Student: The target is an ArnR1-like winged helix-turn-helix domain-containing protein from Halobacteria.

Target sequence: MDTAENAETMGKEERKQQVLQILNESGLALTPYVLFRNAKMRGSTFERRTLSNYLAELVDEGRVEKIEQEEETNLYRITEKGRESLSTS

Starting binder: SEEEMEKFERLIRKLLKHPKYGMFFTLSIHYFLKKQNGINPDDLDDPDDPDDKLPPVDLDELSKKKRKKLLRFLRRMIMGGSYEEILKAVQ

Here is the predicted structure of the unmutated complex.
Amino acid sequence: MDTAENAETMGKEERKQQVLQILNESGLALTPYVLFRNAKMRGSTFERRTLSNYLAELVDEGRVEKIEQEEETNLYRITEKGRESLSTS
Amino acid sequence: SEEEMEKFERLIRKLLKHPKYGMFFTLSIHYFLKKQNGINPDDLDDPDDPDDKLPPVDLDELSKKKRKKLLRFLRRMIMGGSYEEILKAVQ
Repeated sequence: MDTAENAETMGKEERKQQVLQILNESGLALTPYVLFRNAKMRGSTFERRTLSNYLAELVDEGRVEKIEQEEETNLYRITEKGRESLSTS
Repeated sequence: SEEEMEKFERLIRKLLKHPKYGMFFTLSIHYFLKKQNGINPDDLDDPDDPDDKLPPVDLDELSKKKRKKLLRFLRRMIMGGSYEEILKAVQ
């Protein structure tokens, strides 16, 4: 497959890295809404639905931790593995 | 305690004015207010136009009960992250 036709796939990890960068720079546990708005302010073009998919993948990969509390909104924070994965690009 | 919550509220007011943290907390308060009105922004495809400015947040316009709920939510954001670094940034 040539590189032009794989641009969407290669851009996925770069977009996930943007999410990790926001979490890392904030030092906070954030909702998807706050993450999405920050990504848009930084020039991101991905949709809100796409962000939800990235967060689920990052959680499955151990790069983000989902913070759950009964009857409260879920928050997301970067893990040490997530911070280490920022240095691989 | 009420004294601890008053100290935390003062921290939040400083964070809202902070050049780095101000946007994170402003957005988080807008998220909270939408949720209080029965709108879950996490369920919307395009919760807000990114080109529109969000109105400034005035904690004094909130009822005491709603403000207390908001402060508990904001504490989760901070305690789930780097609390000591956040304190240092506003000291």

Tutor: All structures and effects here come from comparing computed models, not from measurements.

Student: What happens when binder tyrosine 31 goes to methionine and aspartate 46 to serine?

Tutor: Predicted binding holds steady. In helix 2, Met31 still touches target Thr31 and Tyr33 but loses tyrosine's hydrogen bond to Thr73. In the loop, Ser46 gains a backbone hydrogen bond to target Arg48. These effects may cancel, and the parent sequence stays.

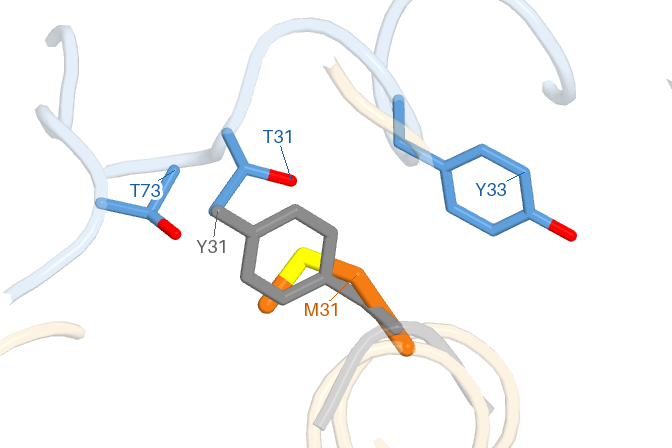
Tyrosine 31 to methionine, with the old side chain gray, the new one orange, and target Thr31, Tyr33 and Thr73 blue. In every panel, a dashed line is a polar contact in that particular model; the text goes by what most predictions agree on, which may be fewer bonds.

Student: And aspartate 46 to alanine, alone?

Tutor: This is predicted to boost binding, and the candidate becomes the parent sequence. Aspartate only grazed target Lys40, whereas Ala46 hydrogen-bonds through its backbone to target Arg48, which binder Asp43 and Leu44 also engage. The gain probably reflects how the loop settles.

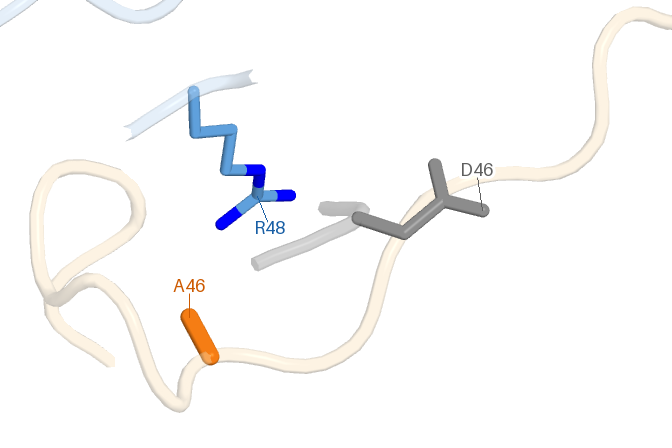
Aspartate 46 to alanine near target Arg48, with the old binder overlaid on the new pose.

Student: What about lysine 34 to tyrosine?

Tutor: The modelled interface deteriorates. From helix 2, lysine's flexible chain rests against target Tyr33, while the stiffer ring hardly meets it. Neighboring binder Lys35 also loses its hydrogen bond to the target's Glu71 backbone.

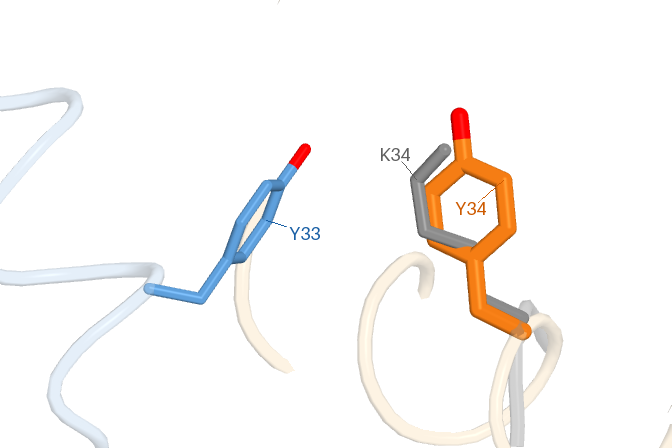
Lysine 34 to tyrosine beside target Tyr33.

Student: Proline 50 to glycine, with isoleucine 86 to leucine?

Tutor: The modelled interface improves, so both mutations enter the parent sequence. Loop position 50 and helix 4 position 86 only skim the target, before and after. However, the backbones of binder Asp52 and Leu44 gain hydrogen bonds to target Arg37 and Arg48, respectively. Glycine may free the loop to adjust, but neither mutation can be credited separately.

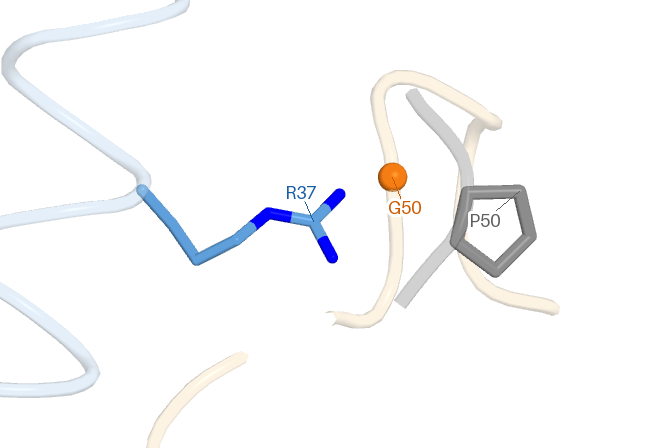
Proline 50 to glycine near target Arg37.

Student: How do asparagine 40 to histidine and leucine 44 to isoleucine fare?

Tutor: Together they are predicted to diminish binding. Loop position 40 loses only a faint contact with target Glu72. Ile44 keeps target Arg49 but lets go of Arg48, as does binder Ala46. Branching beside the backbone may suit this loop poorly, though histidine could contribute.

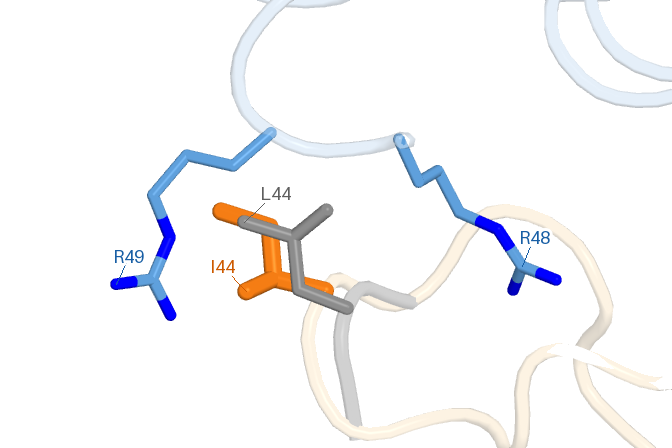
Leucine 44 to isoleucine beside target Arg48 and Arg49.

Student: Leucine 27 to phenylalanine?

Tutor: The prediction is essentially unchanged, so leucine stays. Either side chain reaches from helix 2 to target Val34, Arg37 and Met41. This largely hydrophobic patch seems to accept a ring without rewarding it.

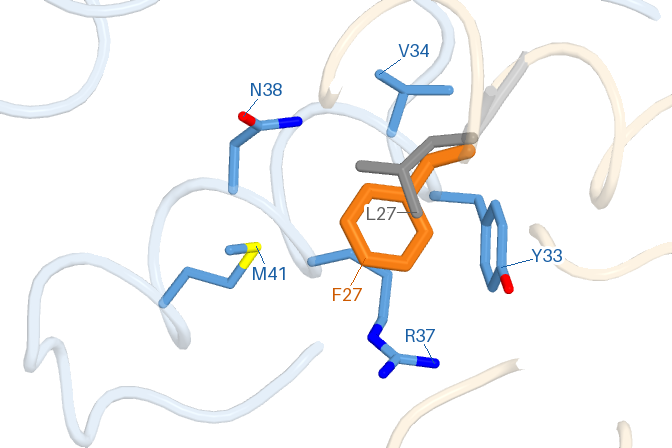
Leucine 27 to phenylalanine among target Tyr33, Val34, Arg37, Asn38 and Met41.

Student: Suppose phenylalanine 24 goes to leucine and leucine 44 to phenylalanine.

Tutor: Predicted binding diminishes. In helix 2, Phe24 nestles among target Ile22, Ser26, Leu28, Leu30 and Asn38, but the smaller leucine retains only Ser26. Meanwhile, Phe44 trades target Arg48 for Ser52. Either loss could be responsible.

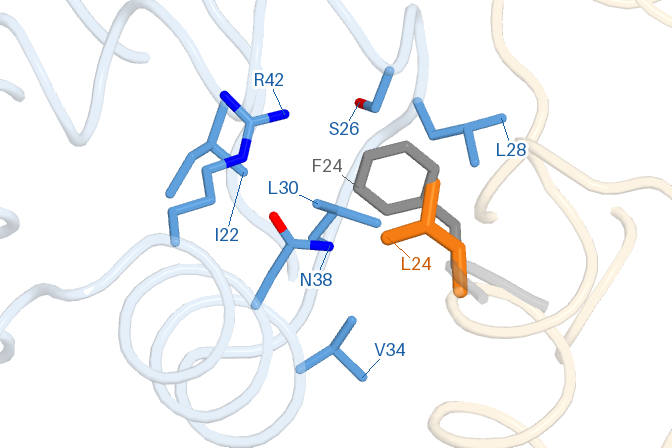
Phenylalanine 24 to leucine among target Ile22, Ser26, Leu28, Leu30, Val34, Asn38 and Arg42.

Student: And phenylalanine 24 to isoleucine, with phenylalanine 73 to glutamine?

Tutor: The modelled interface deteriorates sharply. Ile24 merely brushes the pocket the ring filled. Position 73, in helix 3, has little target contact either way, although glutamine might disturb the binder's own packing. Both candidates lacking Phe24 suggest that the ring matters, but neither isolates it.

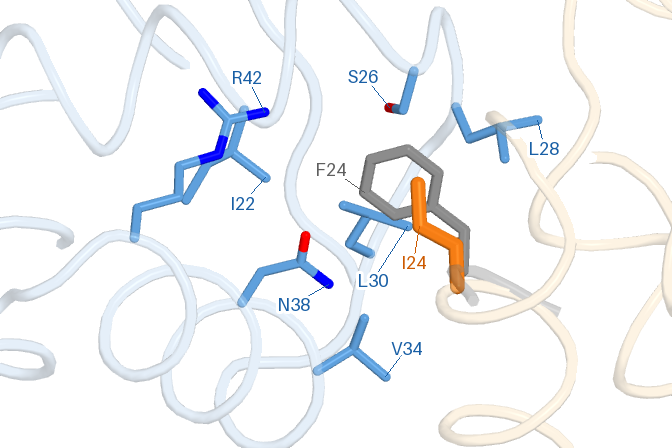
Phenylalanine 24 to isoleucine among target Ile22, Ser26, Leu28, Leu30, Val34, Asn38 and Arg42.

Student: What of methionine 23 to proline plus tyrosine 31 to tryptophan?

Tutor: Predicted binding hardly shifts, and neither is kept. Pro23, in helix 2, gives up target Met41. Trp31 covers target Thr31, Tyr33 and Thr73 without tyrosine's hydrogen bond. The lost contacts seem dispensable, or are offset by gains such as binder Phe73 meeting target Leu75.

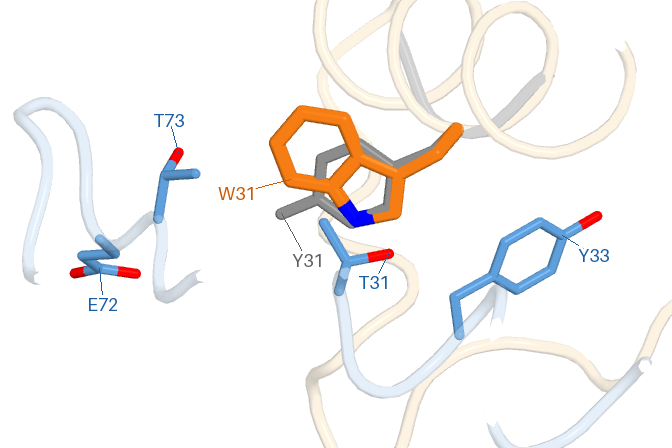
Tyrosine 31 to tryptophan beside target Thr31, Tyr33, Glu72 and Thr73.

Student: Proline 41 to isoleucine?

Tutor: That is predicted to diminish binding. This loop position keeps target Tyr33 and adds a backbone hydrogen bond to Arg48. Yet binder Lys34, Lys35 and Asp42 lose contacts with target Tyr33, Glu71 and Pro32, respectively. Proline's rigidity may hold those neighbors in place.

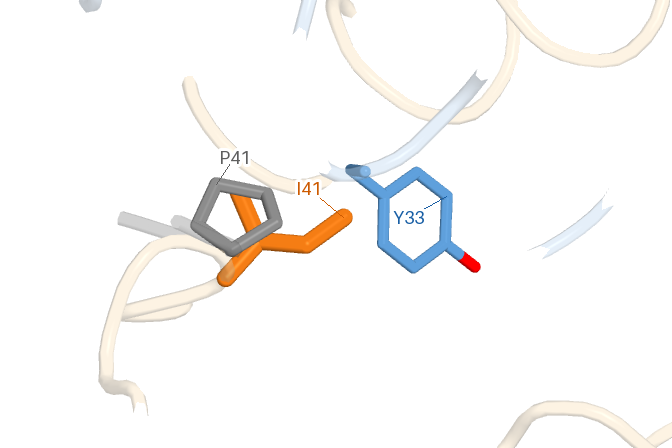
Proline 41 to isoleucine beside target Tyr33.

Student: How about methionine 23 to leucine and serine 28 to isoleucine?

Tutor: The modelled interface deteriorates. Leu23 preserves the contact with target Met41, and Ile28, also in helix 2, presses against target Leu30 and Val34, where serine only grazed Val34. But binder Phe24 loses target Leu28, and binder Tyr31 and Leu44 lose hydrogen bonds. The added bulk may displace the helix, though the mutations aren't separated.

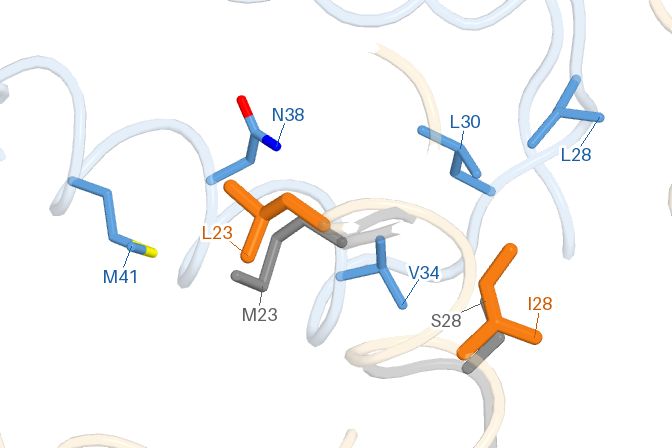
Serine 28 to isoleucine and methionine 23 to leucine near target Leu28, Leu30, Val34, Asn38 and Met41.

Student: Aspartate 48 to valine?

Tutor: The modelled interface is about as good, so aspartate remains. In the parent sequence this loop residue scarcely reaches target Arg48, and valine does no more. Its charge apparently contributes little.

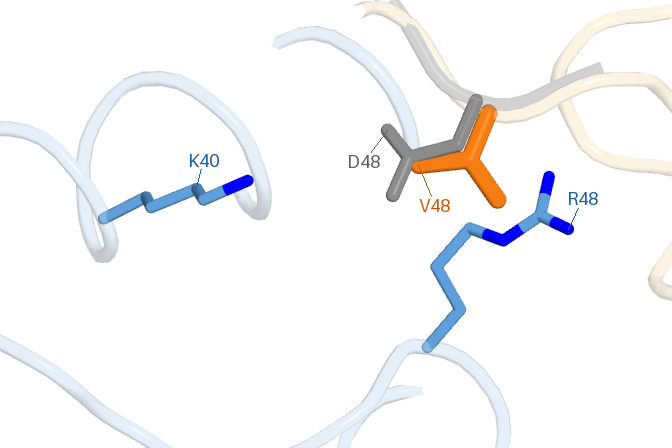
Aspartate 48 to valine near target Lys40 and Arg48.

Student: What does arginine 76 to alanine do?

Tutor: Little, by prediction, and it isn't adopted. A hydrogen bond from helix 3 to target Gln69 gives way to simple contact, suggesting that the bond is expendable.

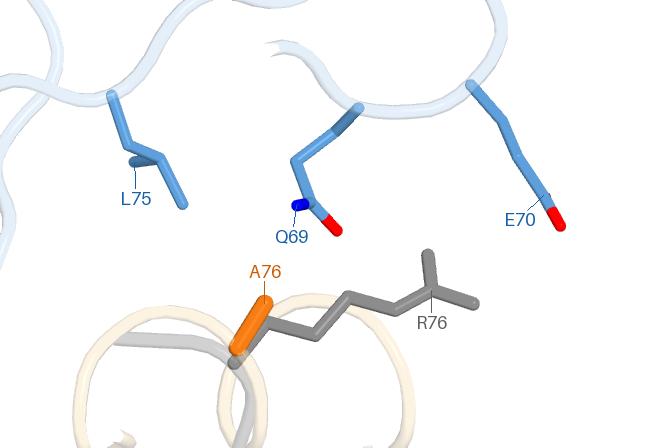
Arginine 76 to alanine near target Gln69, Glu70 and Leu75.

Student: Lysine 35 to arginine?

Tutor: Expected binding stays level, and lysine is retained. Both positive side chains donate hydrogen bonds from helix 2 to target Thr73 and the Glu71 backbone, so they appear interchangeable.

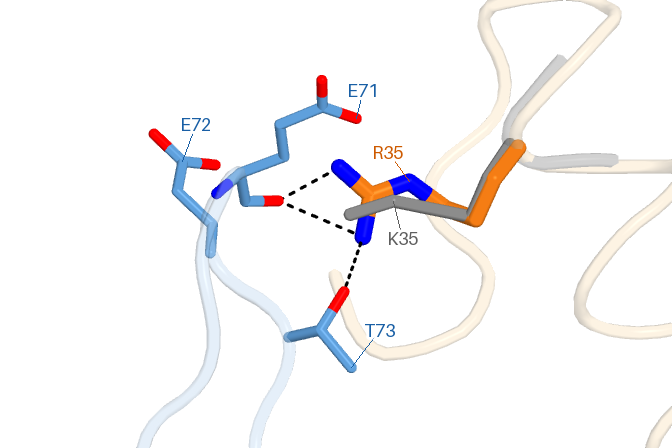
Lysine 35 to arginine beside target Glu71, Glu72 and Thr73.

Student: And proline 41 to glutamate?

Tutor: Binding is predicted to diminish. Glu41 forms a salt bridge with target Arg48, but the same neighboring contacts vanish as with isoleucine, and binder Lys34 ends up near the like-charged target Arg37. Similar losses with such different side chains point to proline's role in shaping the loop.

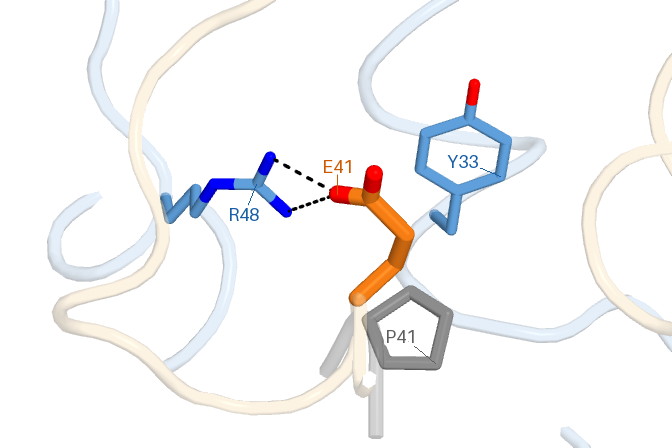
Proline 41 to glutamate beside target Tyr33 and Arg48.

Student: Arginine 76 to lysine?

Tutor: The modelled interface neither improves nor deteriorates, so arginine stays. Like alanine, lysine touches target Gln69 without a hydrogen bond. Neither length nor charge seems important here.

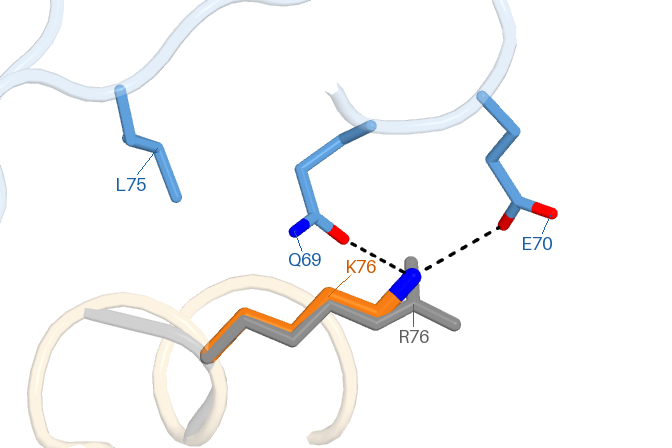
Arginine 76 to lysine near target Gln69, Glu70 and Leu75.

Student: What about tyrosine 31 to tryptophan with alanine 46 to glutamate?

Tutor: Predicted binding is much the same, and the parent sequence stands. Trp31 keeps tyrosine's packing, though it and binder Lys35 lack hydrogen bonds to target Thr73. Glu46 preserves the backbone bond to target Arg48, so alanine's earlier benefit probably wasn't just the removal of negative charge.

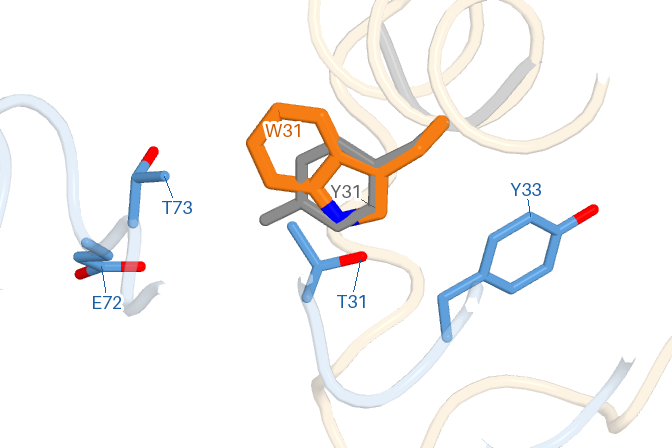
Tyrosine 31 to tryptophan beside target Thr31, Tyr33, Glu72 and Thr73.

Student: Which design is best overall?

Tutor: The one carrying aspartate 46 to alanine, proline 50 to glycine and isoleucine 86 to leucine. Its modelled interface is confidently predicted and greatly improved over the start.

Final binder: SEEEMEKFERLIRKLLKHPKYGMFFTLSIHYFLKKQNGINPDDLDAPDDGDDKLPPVDLDELSKKKRKKLLRFLRRMIMGGSYEELLKAVQ

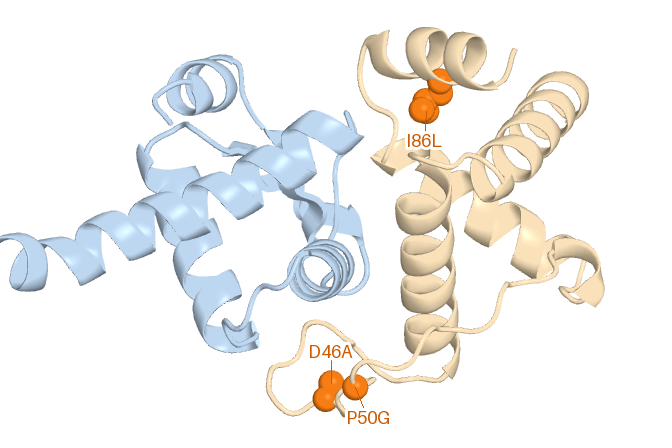
The final complex, with the target pale blue, the binder pale orange and the mutated side chains as orange spheres.

Student: So what does this target want from a binder?

Tutor: Along binder helix 2, the predictions favor phenylalanine at 24 for the pocket around target Leu28 and Leu30, and leucine or phenylalanine at 27 against target Val34 and Met41. They also favor an aromatic at 31 and lysine at 34 against target Tyr33, with lysine or arginine at 35 reaching target Glu71 and Thr73.

In the binder's loop, they favor Pro41, Leu44 and a backbone placed to hydrogen-bond with target Arg37 and Arg48, as seen with Ala46 and Gly50. Binder positions 48 and 76 look tolerant. The models argue against replacing Pro41 or putting tyrosine at 34 and, less certainly because those mutations came in pairs, against shrinking Phe24, replacing Leu44 or enlarging Ser28.